The target is an NADPH-dependent FMN reductase-like domain-containing protein from Methanomicrobiales.

Target sequence: MKITVIYHSHSGKTRIIVEKIHHKIGGDLIEVVPNQQYSTLSAVTKGCYRALTGTADLVTPASIALDDADLVVLACPVWAGKPTPVMNGALKALSGEDGKRVFLIVTCNDAKSGEQAITLLRSRVTDAGLIPVGEGILDKHAVISDQAITPLIEKIRSVDGIA

Starting minibinder sequence: LVEMIEEAMRMTRRYMRRLRRRLRRLRREKGLMGRLSREEQEEEEDLEQSLIEGEEFLRMLRDFRRRVRRGEMSGREQEIVRTFLRVPRRFMQ

The predicted pose of the binder on its target:
């Protein structure tokens, strides 16, 4: 089974999580970056406003082929209770995504914002033709905890038994 | 809504004054020592970029205020702006 991890990370917290996942399960690891980078200030101003309006950033890579992926893992931070504009852009960059299974991960400051964001992300990936098969919400404490990440890796591995 | 926008503008200007003071300290150190450490150099660049983006944010807020005052903002967009204005507030305090 080939797993492709696609992620956006701003402060590095999401990157830490996906690197640990990738180390344990292998596959491809693709970082998506906005063509116009966010500073600390612009993330909480322009970035959060764009997240609230559902705007998609222009991203690099501009095209992400999923033809040979068996499972896609999408991971991003939560901005203003929403997925990031960078993740919205990543969804627009996909090809070969129809019918692909997807596992969703959000990193957040608190669980309530994570629940809001994951609900919306699930809807967006479904609209894109992907099939959500699981999710993880990691708050700021869980991000640095191997205890929180191990169950997440096990959940991702258990998806292999789902047809 | 105009009052919330104006409060956000005041908070943004206050925050930018803090960033300018920090930048002046780094630049004073640079003048005395001839260079900054890698960490300090990265901080200087982040502060400079943040100040540029703070001015962009002030322009965005002035545009919101203008559109609200002229009745050029839909009710839905007004609700998005209300929700949004709480986000930078927490960060800037």

All structures and binding effects described here are computed, not measured.

## Design 1: Lys50

The binder's Ser50, in helix 2, rests against the target's Leu41. What happens on mutating serine 50 to lysine?

Prediction: Computed binding goes up, and this becomes the parent sequence. Lys50 only grazes Leu41, but the binder's Arg89 now meets target Val44 and hydrogen bonds to its backbone, while a few other contacts fade. The benefit may therefore be indirect.

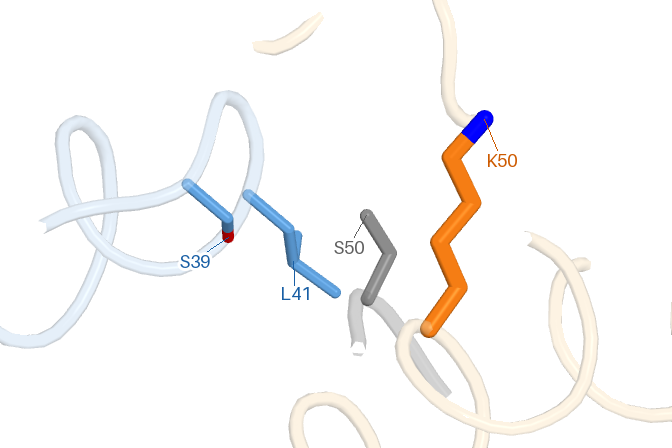
Serine 50 to lysine near target Ser39 and Leu41, with the old side chain gray, the new one orange and target residues blue. Throughout, dashed lines are the polar contacts of just the one model drawn; only those that persist from model to model count as bonds in the text.

## Design 2: Ile57

Phe57, in binder helix 2, lies against target Thr45. How does changing phenylalanine 57 to isoleucine fare?

Prediction: The design ranks far worse than the parent sequence and has no reliable bound structure. A shorter, branched side chain may be unable to cover Thr45 as the flat ring does.

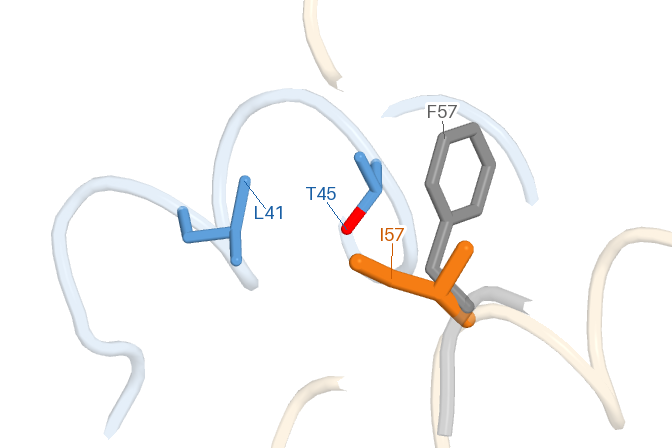
Phenylalanine 57 to isoleucine, with target Leu41 and Thr45.

## Design 3: Ala53, Trp64 and Leu84

Binder Glu53 hydrogen bonds to target Ser39 and touches Leu41. The binder's Phe64 meets target Tyr49, and its Phe84 spans target Thr45, Cys48, Tyr49 and Leu52. What if we combine glutamate 53 to alanine, phenylalanine 64 to tryptophan and phenylalanine 84 to leucine?

Prediction: Computed binding goes down sharply. No dependable complex emerges, and this design alone cannot tell us which mutation is responsible.

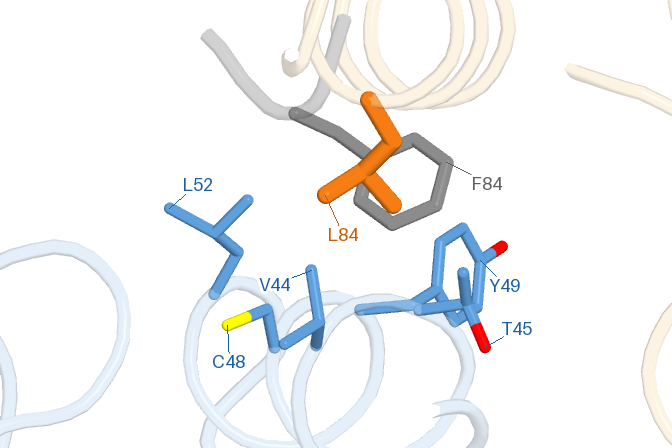
Phenylalanine 84 to leucine, with target Val44, Thr45, Cys48, Tyr49 and Leu52.

## Design 4: Leu84

From binder helix 3, Phe84 covers Thr45, Cys48, Tyr49 and Leu52 on the target helix. What does phenylalanine 84 to leucine do alone?

Prediction: It ranks better and joins Lys50 in the parent sequence. Leu84 keeps Cys48 and Tyr49. Binder Tyr15 and Lys50 now touch target Leu41, and the lysine hydrogen bonds to target Thr40. The smaller hydrophobic residue may let the rest of the binder settle closer.

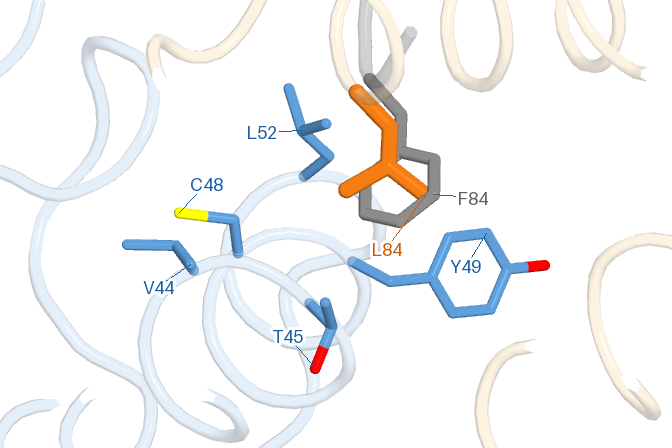
Phenylalanine 84 to leucine beside target Thr45, Cys48, Tyr49 and Leu52.

## Design 5: Gln53

Binder Glu53, in helix 2, now hydrogen bonds to target Ser39 and Ser42, including the latter's backbone, and leans on Leu41. What follows from glutamate 53 to glutamine?

Prediction: The mutation is predicted to weaken binding greatly. Gln53 keeps Ser39 and Leu41 but loses Ser42, and binder Tyr15 and Lys50 lose their contacts. A neutral amide probably cannot reproduce the carboxylate's hydrogen bonds here.

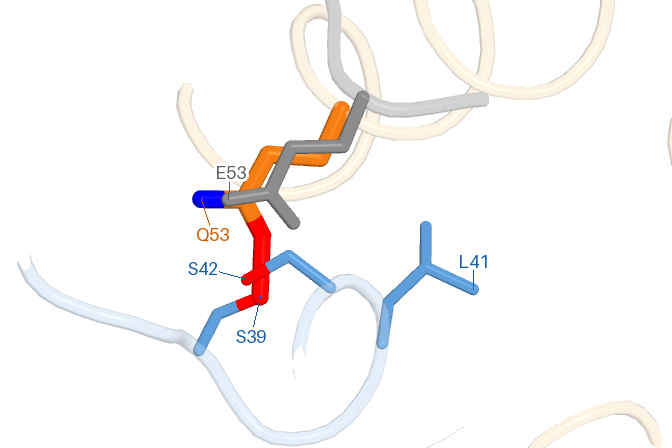
Glutamate 53 to glutamine, with target Ser39, Leu41 and Ser42.

## Design 6: Ser91

Phe91, late in binder helix 3, sits against target Leu41 and Val44. What is the effect of phenylalanine 91 to serine?

Prediction: This design ranks worse. Ser91 only brushes target Thr40 and Leu41, and binder Lys50 loses its hold. Binder Met92 reaches Leu41, but apparently cannot replace the ring's hydrophobic surface.

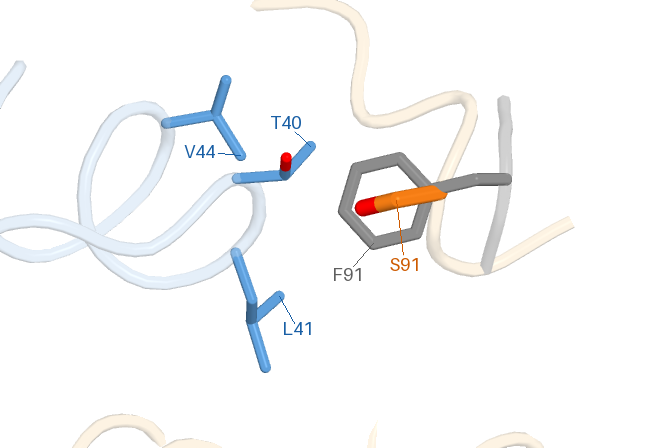
Phenylalanine 91 to serine, with target Thr40, Leu41 and Val44.

## Design 7: Pro53

Given binder Glu53's hydrogen bonds to target Ser39 and Ser42, how does glutamate 53 to proline compare?

Prediction: Computed binding goes down. Pro53 touches target Leu41 and Ser42 without hydrogen bonding, and binder Tyr15 and Lys50 disengage. Nothing replaces the lost bonds, and proline may also distort helix 2.

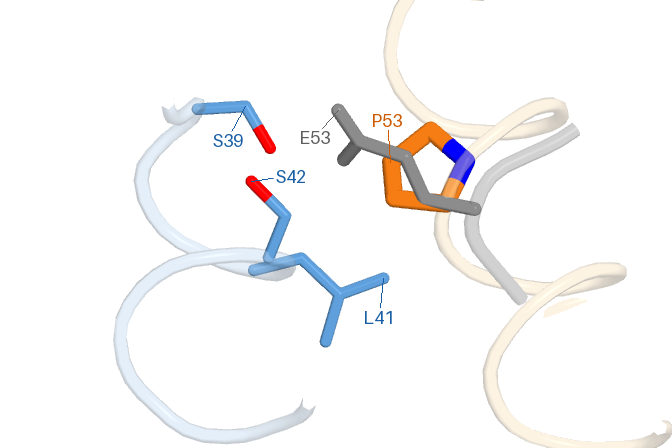
Glutamate 53 to proline, with target Ser39, Leu41 and Ser42.

## Design 8: Gly50

Binder Lys50 hydrogen bonds to target Thr40 and lies along Leu41. What happens with lysine 50 to glycine?

Prediction: The design is predicted to bind more weakly. Gly50 hardly reaches Leu41, the Thr40 bond disappears, and binder Val87 and Arg89 let go of target Cys48 and Val44. Glycine's lack of a side chain and its poor fit in helices could both contribute.

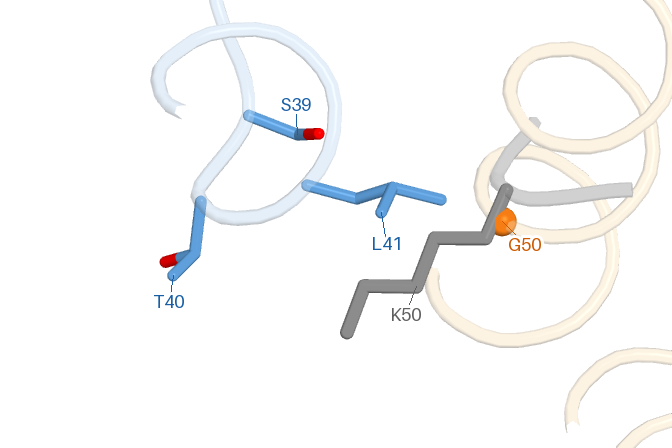
Lysine 50 to glycine, with target Ser39, Thr40 and Leu41.

## Design 9: Trp80

Ile80, in binder helix 3, nestles among target Tyr49, Leu52 and Thr53. How does the site respond to isoleucine 80 to tryptophan?

Prediction: The mutation is predicted to be strongly deleterious. The binder cannot be placed with confidence, possibly because the bulky indole crowds a space suited to isoleucine.

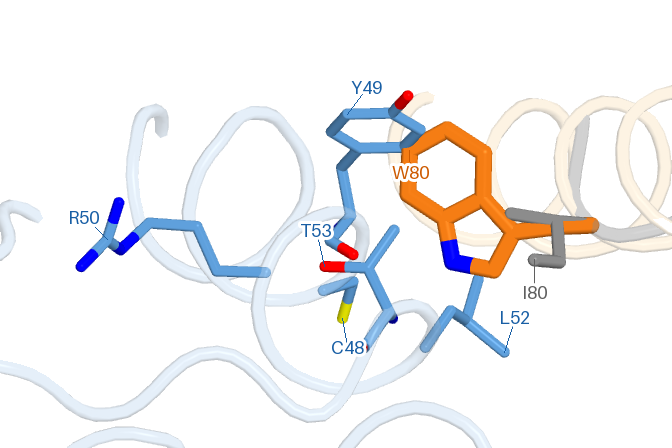
Isoleucine 80 to tryptophan, overlaid on the parent's pose near target Tyr49, Leu52 and Thr53.

## Design 10: Leu64

Phe64, in binder helix 2, contacts target Tyr49. What comes of changing phenylalanine 64 to leucine?

Prediction: It ranks far worse, with no trustworthy bound arrangement. Leucine remains hydrophobic, so Tyr49 may need the particular reach and shape of a phenyl ring. That would also fit design 3, which carries tryptophan here.

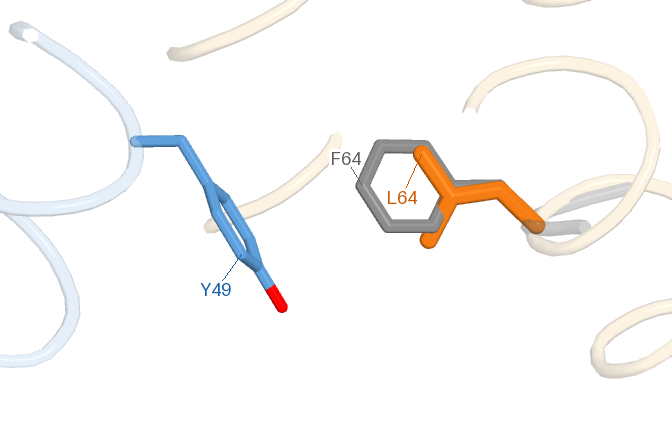
Phenylalanine 64 to leucine, overlaid on the parent's pose near target Tyr49.

## Design 11: Gly15, Gln67 and Glu89

In the binder, Tyr15 of helix 1 touches target Leu41, Arg67 has no steady partner, and Arg89 bonds to the backbone of target Val44. What about tyrosine 15 to glycine, arginine 67 to glutamine and arginine 89 to glutamate together?

Prediction: Computed binding goes down steeply, and the bound structure is uncertain. Glycine could loosen helix 1, and glutamate cannot donate arginine's hydrogen bond, but the effects cannot be separated.

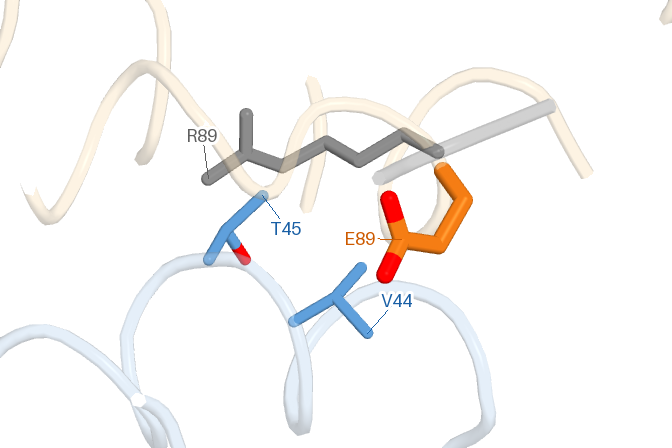
Arginine 89 to glutamate, overlaid on the parent's pose near target Val44 and Thr45.

## Design 12: Asn50

Binder Lys50 reaches both Thr40 and Leu41 on the target. Where does lysine 50 to asparagine rank?

Prediction: It ranks worse than the parent sequence. Asn50 retains Leu41 but misses the Thr40 hydrogen bond, and binder Arg89 leaves target Val44. In this parent, asparagine may be too short to stand in for lysine.

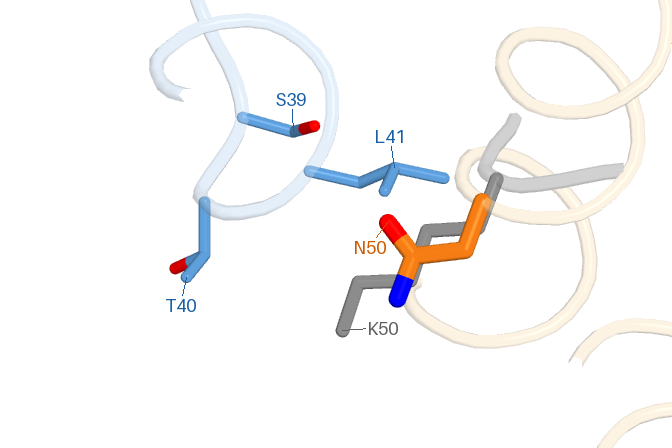
Lysine 50 to asparagine, with target Ser39, Thr40 and Leu41.

## Design 13: Tyr91

The ring of binder Phe91 covers target Leu41 and Val44. What does adding a hydroxyl, by mutating phenylalanine 91 to tyrosine, do?

Prediction: The design is predicted to bind much more weakly. Tyr91 trades those partners for target Thr40, while binder Lys50 and Glu53 lose hydrogen bonding. The hydroxyl may be costly to bury on this nonpolar patch, pushing the ring aside.

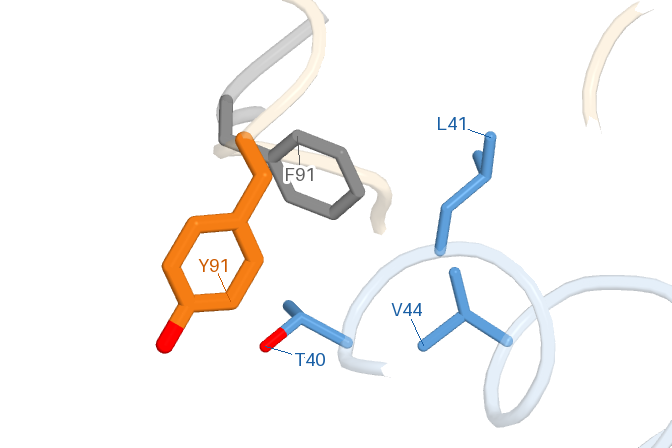
Phenylalanine 91 to tyrosine, with target Thr40, Leu41 and Val44.

## Design 14: Asp53, Val84 and Tyr91

Binder Glu53 bonds to target Ser39 and Ser42, binder Leu84 meets target Cys48 and Tyr49, and binder Phe91 covers target Leu41 and Val44. How do glutamate 53 to aspartate, leucine 84 to valine and phenylalanine 91 to tyrosine combine?

Prediction: Together they rank far worse. The shorter Asp53 and Val84 lose Ser42 and Cys48 respectively, and Tyr91 exchanges Leu41 for target Thr40. Design 13 suggests that tyrosine alone could explain the drop, though lost reach may add to it.

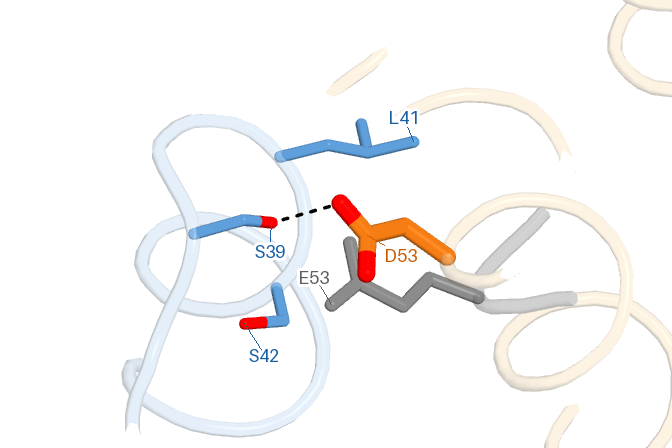
Glutamate 53 to aspartate, with target Ser39, Leu41 and Ser42.

## Design 15: Ser50, Ala53 and Val88

Between them, binder Lys50 and Glu53 hydrogen bond to target Ser39, Thr40 and Ser42, while Pro88 in binder helix 3 skims target Val44. What results from lysine 50 to serine, glutamate 53 to alanine and proline 88 to valine?

Prediction: The combination is predicted to strengthen binding and becomes the parent sequence. Ser50 bonds to target Ser39 and the Leu41 backbone, Ala53 fits against Leu41 and Ser42, and binder Asp46 gains hydrogen bonds to target Thr40. Val88 makes little contact, and binder Glu56 loses its salt bridge to target Lys46.

Smaller side chains may allow a different hydrogen bond network, and removing proline may steady helix 3. No single mutation can take the credit.

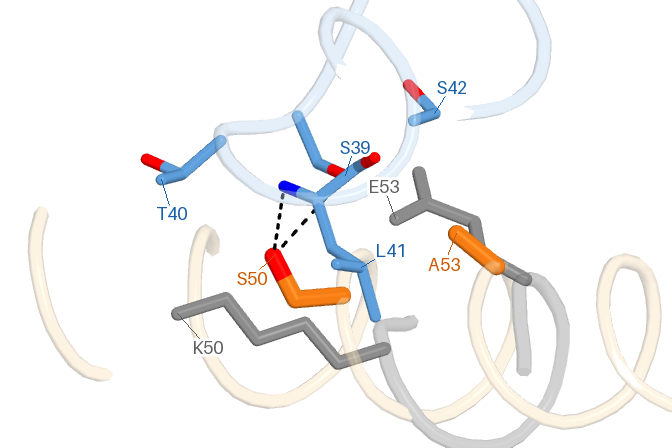
Glutamate 53 to alanine and lysine 50 to serine, with target Ser39, Thr40, Leu41 and Ser42.

## Design 16: Leu57, Trp84 and Glu91

Binder Phe57 touches target Thr45; binder Leu84 now meets target Thr45, Cys48 and Tyr49; and binder Phe91 covers target Thr40, Leu41 and Val44. What if we mutate phenylalanine 57 to leucine, leucine 84 to tryptophan and phenylalanine 91 to glutamate?

Prediction: Computed binding goes down. Leu57 keeps Thr45, and Trp84 adds target Leu52 and a bond to the Thr45 backbone. However, binder Ile80 loses Leu52, and Glu91 retains only Val44. A charge on that hydrophobic patch is a plausible cause, though it is not tested alone.

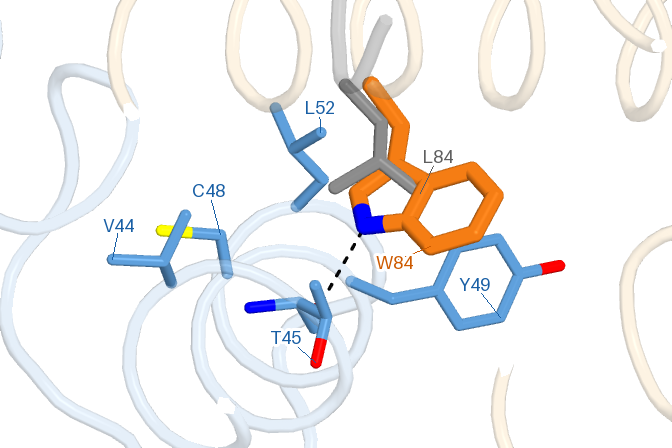
Leucine 84 to tryptophan, with target Thr45, Cys48, Tyr49 and Leu52.

## Design 17: Pro37, Glu46 and Asn50

Ser37, in a binder loop, has no lasting target contact. On helix 2, Asp46 bonds to target Thr40, and Ser50 to target Ser39 and the Leu41 backbone. How do serine 37 to proline, aspartate 46 to glutamate and serine 50 to asparagine fare?

Prediction: The set is predicted to be neutral, so the parent sequence stays. Pro37 remains out of contact, Glu46 preserves the Thr40 bonds, and Asn50 keeps serine's partners while adding the Thr40 backbone. Binder Glu56 also regains its salt bridge to target Lys46. The network seems to tolerate similar polar residues, but the extra contacts bring no evident gain.

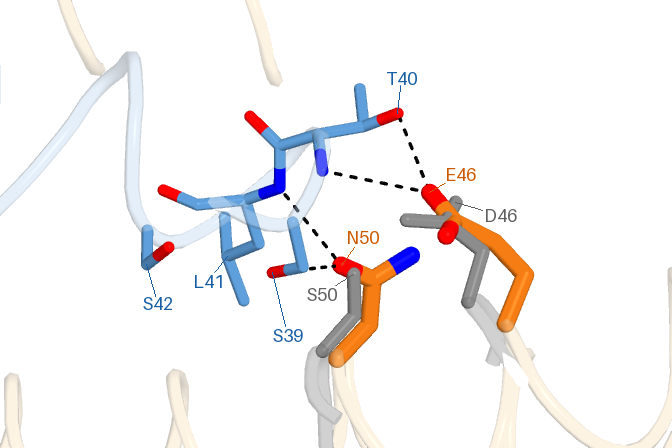
Serine 50 to asparagine and aspartate 46 to glutamate, with target Ser39, Thr40, Leu41 and Ser42.

## Design 18: Val64, Met84 and Ala88

Binder Phe64 and Leu84 share target Tyr49, with the leucine also reaching Thr45 and Cys48, while binder Val88 grazes target Val44 and Thr45. What follows from phenylalanine 64 to valine, leucine 84 to methionine and valine 88 to alanine?

Prediction: These mutations are predicted to be deleterious. Val64 loses steady contact, Met84 holds only Tyr49, and Ala88 stays at the margin. Thinner packing along the target helix is the likely cost, though each mutation's share is unknown.

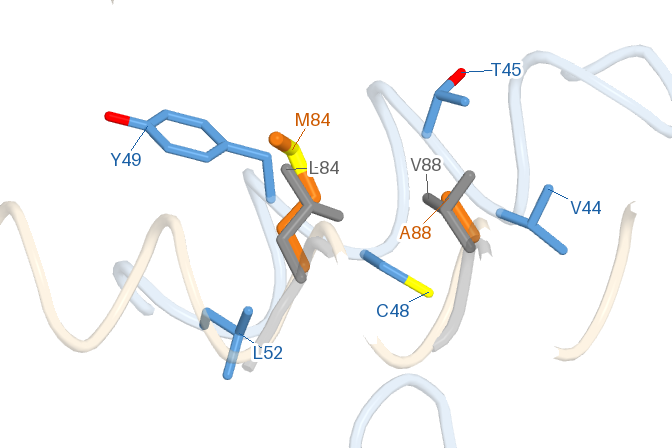
Leucine 84 to methionine and valine 88 to alanine, with target Val44, Thr45, Cys48, Tyr49 and Leu52.

## What the predictions favor

Design 15 is the best overall and ranks far better than the start. It carries glutamate 53 to alanine, phenylalanine 84 to leucine and proline 88 to valine, with position 50 back at serine.

Final sequence: LVEMIEEAMRMTRRYMRRLRRRLRRLRREKGLMGRLSREEQEEEEDLEQSLIAGEEFLRMLRDFRRRVRRGEMSGREQEIVRTLLRVVRRFMQ

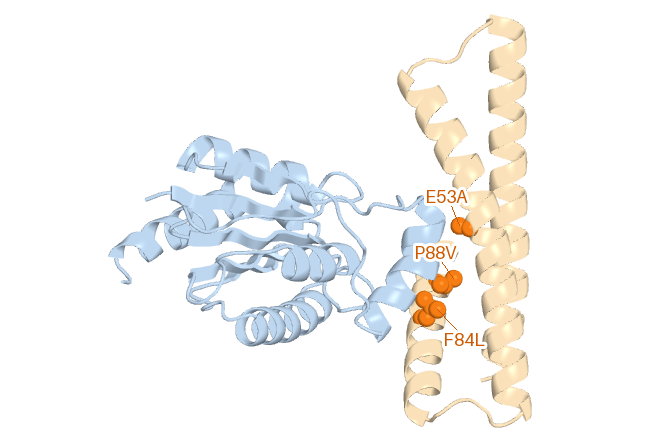
The final complex, with the target pale blue, the binder pale orange and side chains that differ from the start as orange spheres.

The predictions favor a closely fitted hydrophobic face along the target helix. The binder supplies Phe57 for target Thr45, Phe64 and Ile80 around target Tyr49, and Phe91 over target Leu41 and Val44. At binder position 84, facing target Cys48 and Tyr49, leucine is preferred to phenylalanine.

Around target Ser39 to Ser42, they favor a matched set of hydrogen bonding partners. Binder Lys50 with Glu53 is one arrangement. Asp46 and Ser50 beside a small Ala53, in a design that also carries Val88, rank better still, so these positions are best judged together.

The changes to avoid in the binder, going by the predictions, are polar groups at 91, tryptophan at 80, isoleucine at 57, smaller aliphatic residues at 64, glycine at 50, and removing Glu53's hydrogen bonds without supplying others nearby.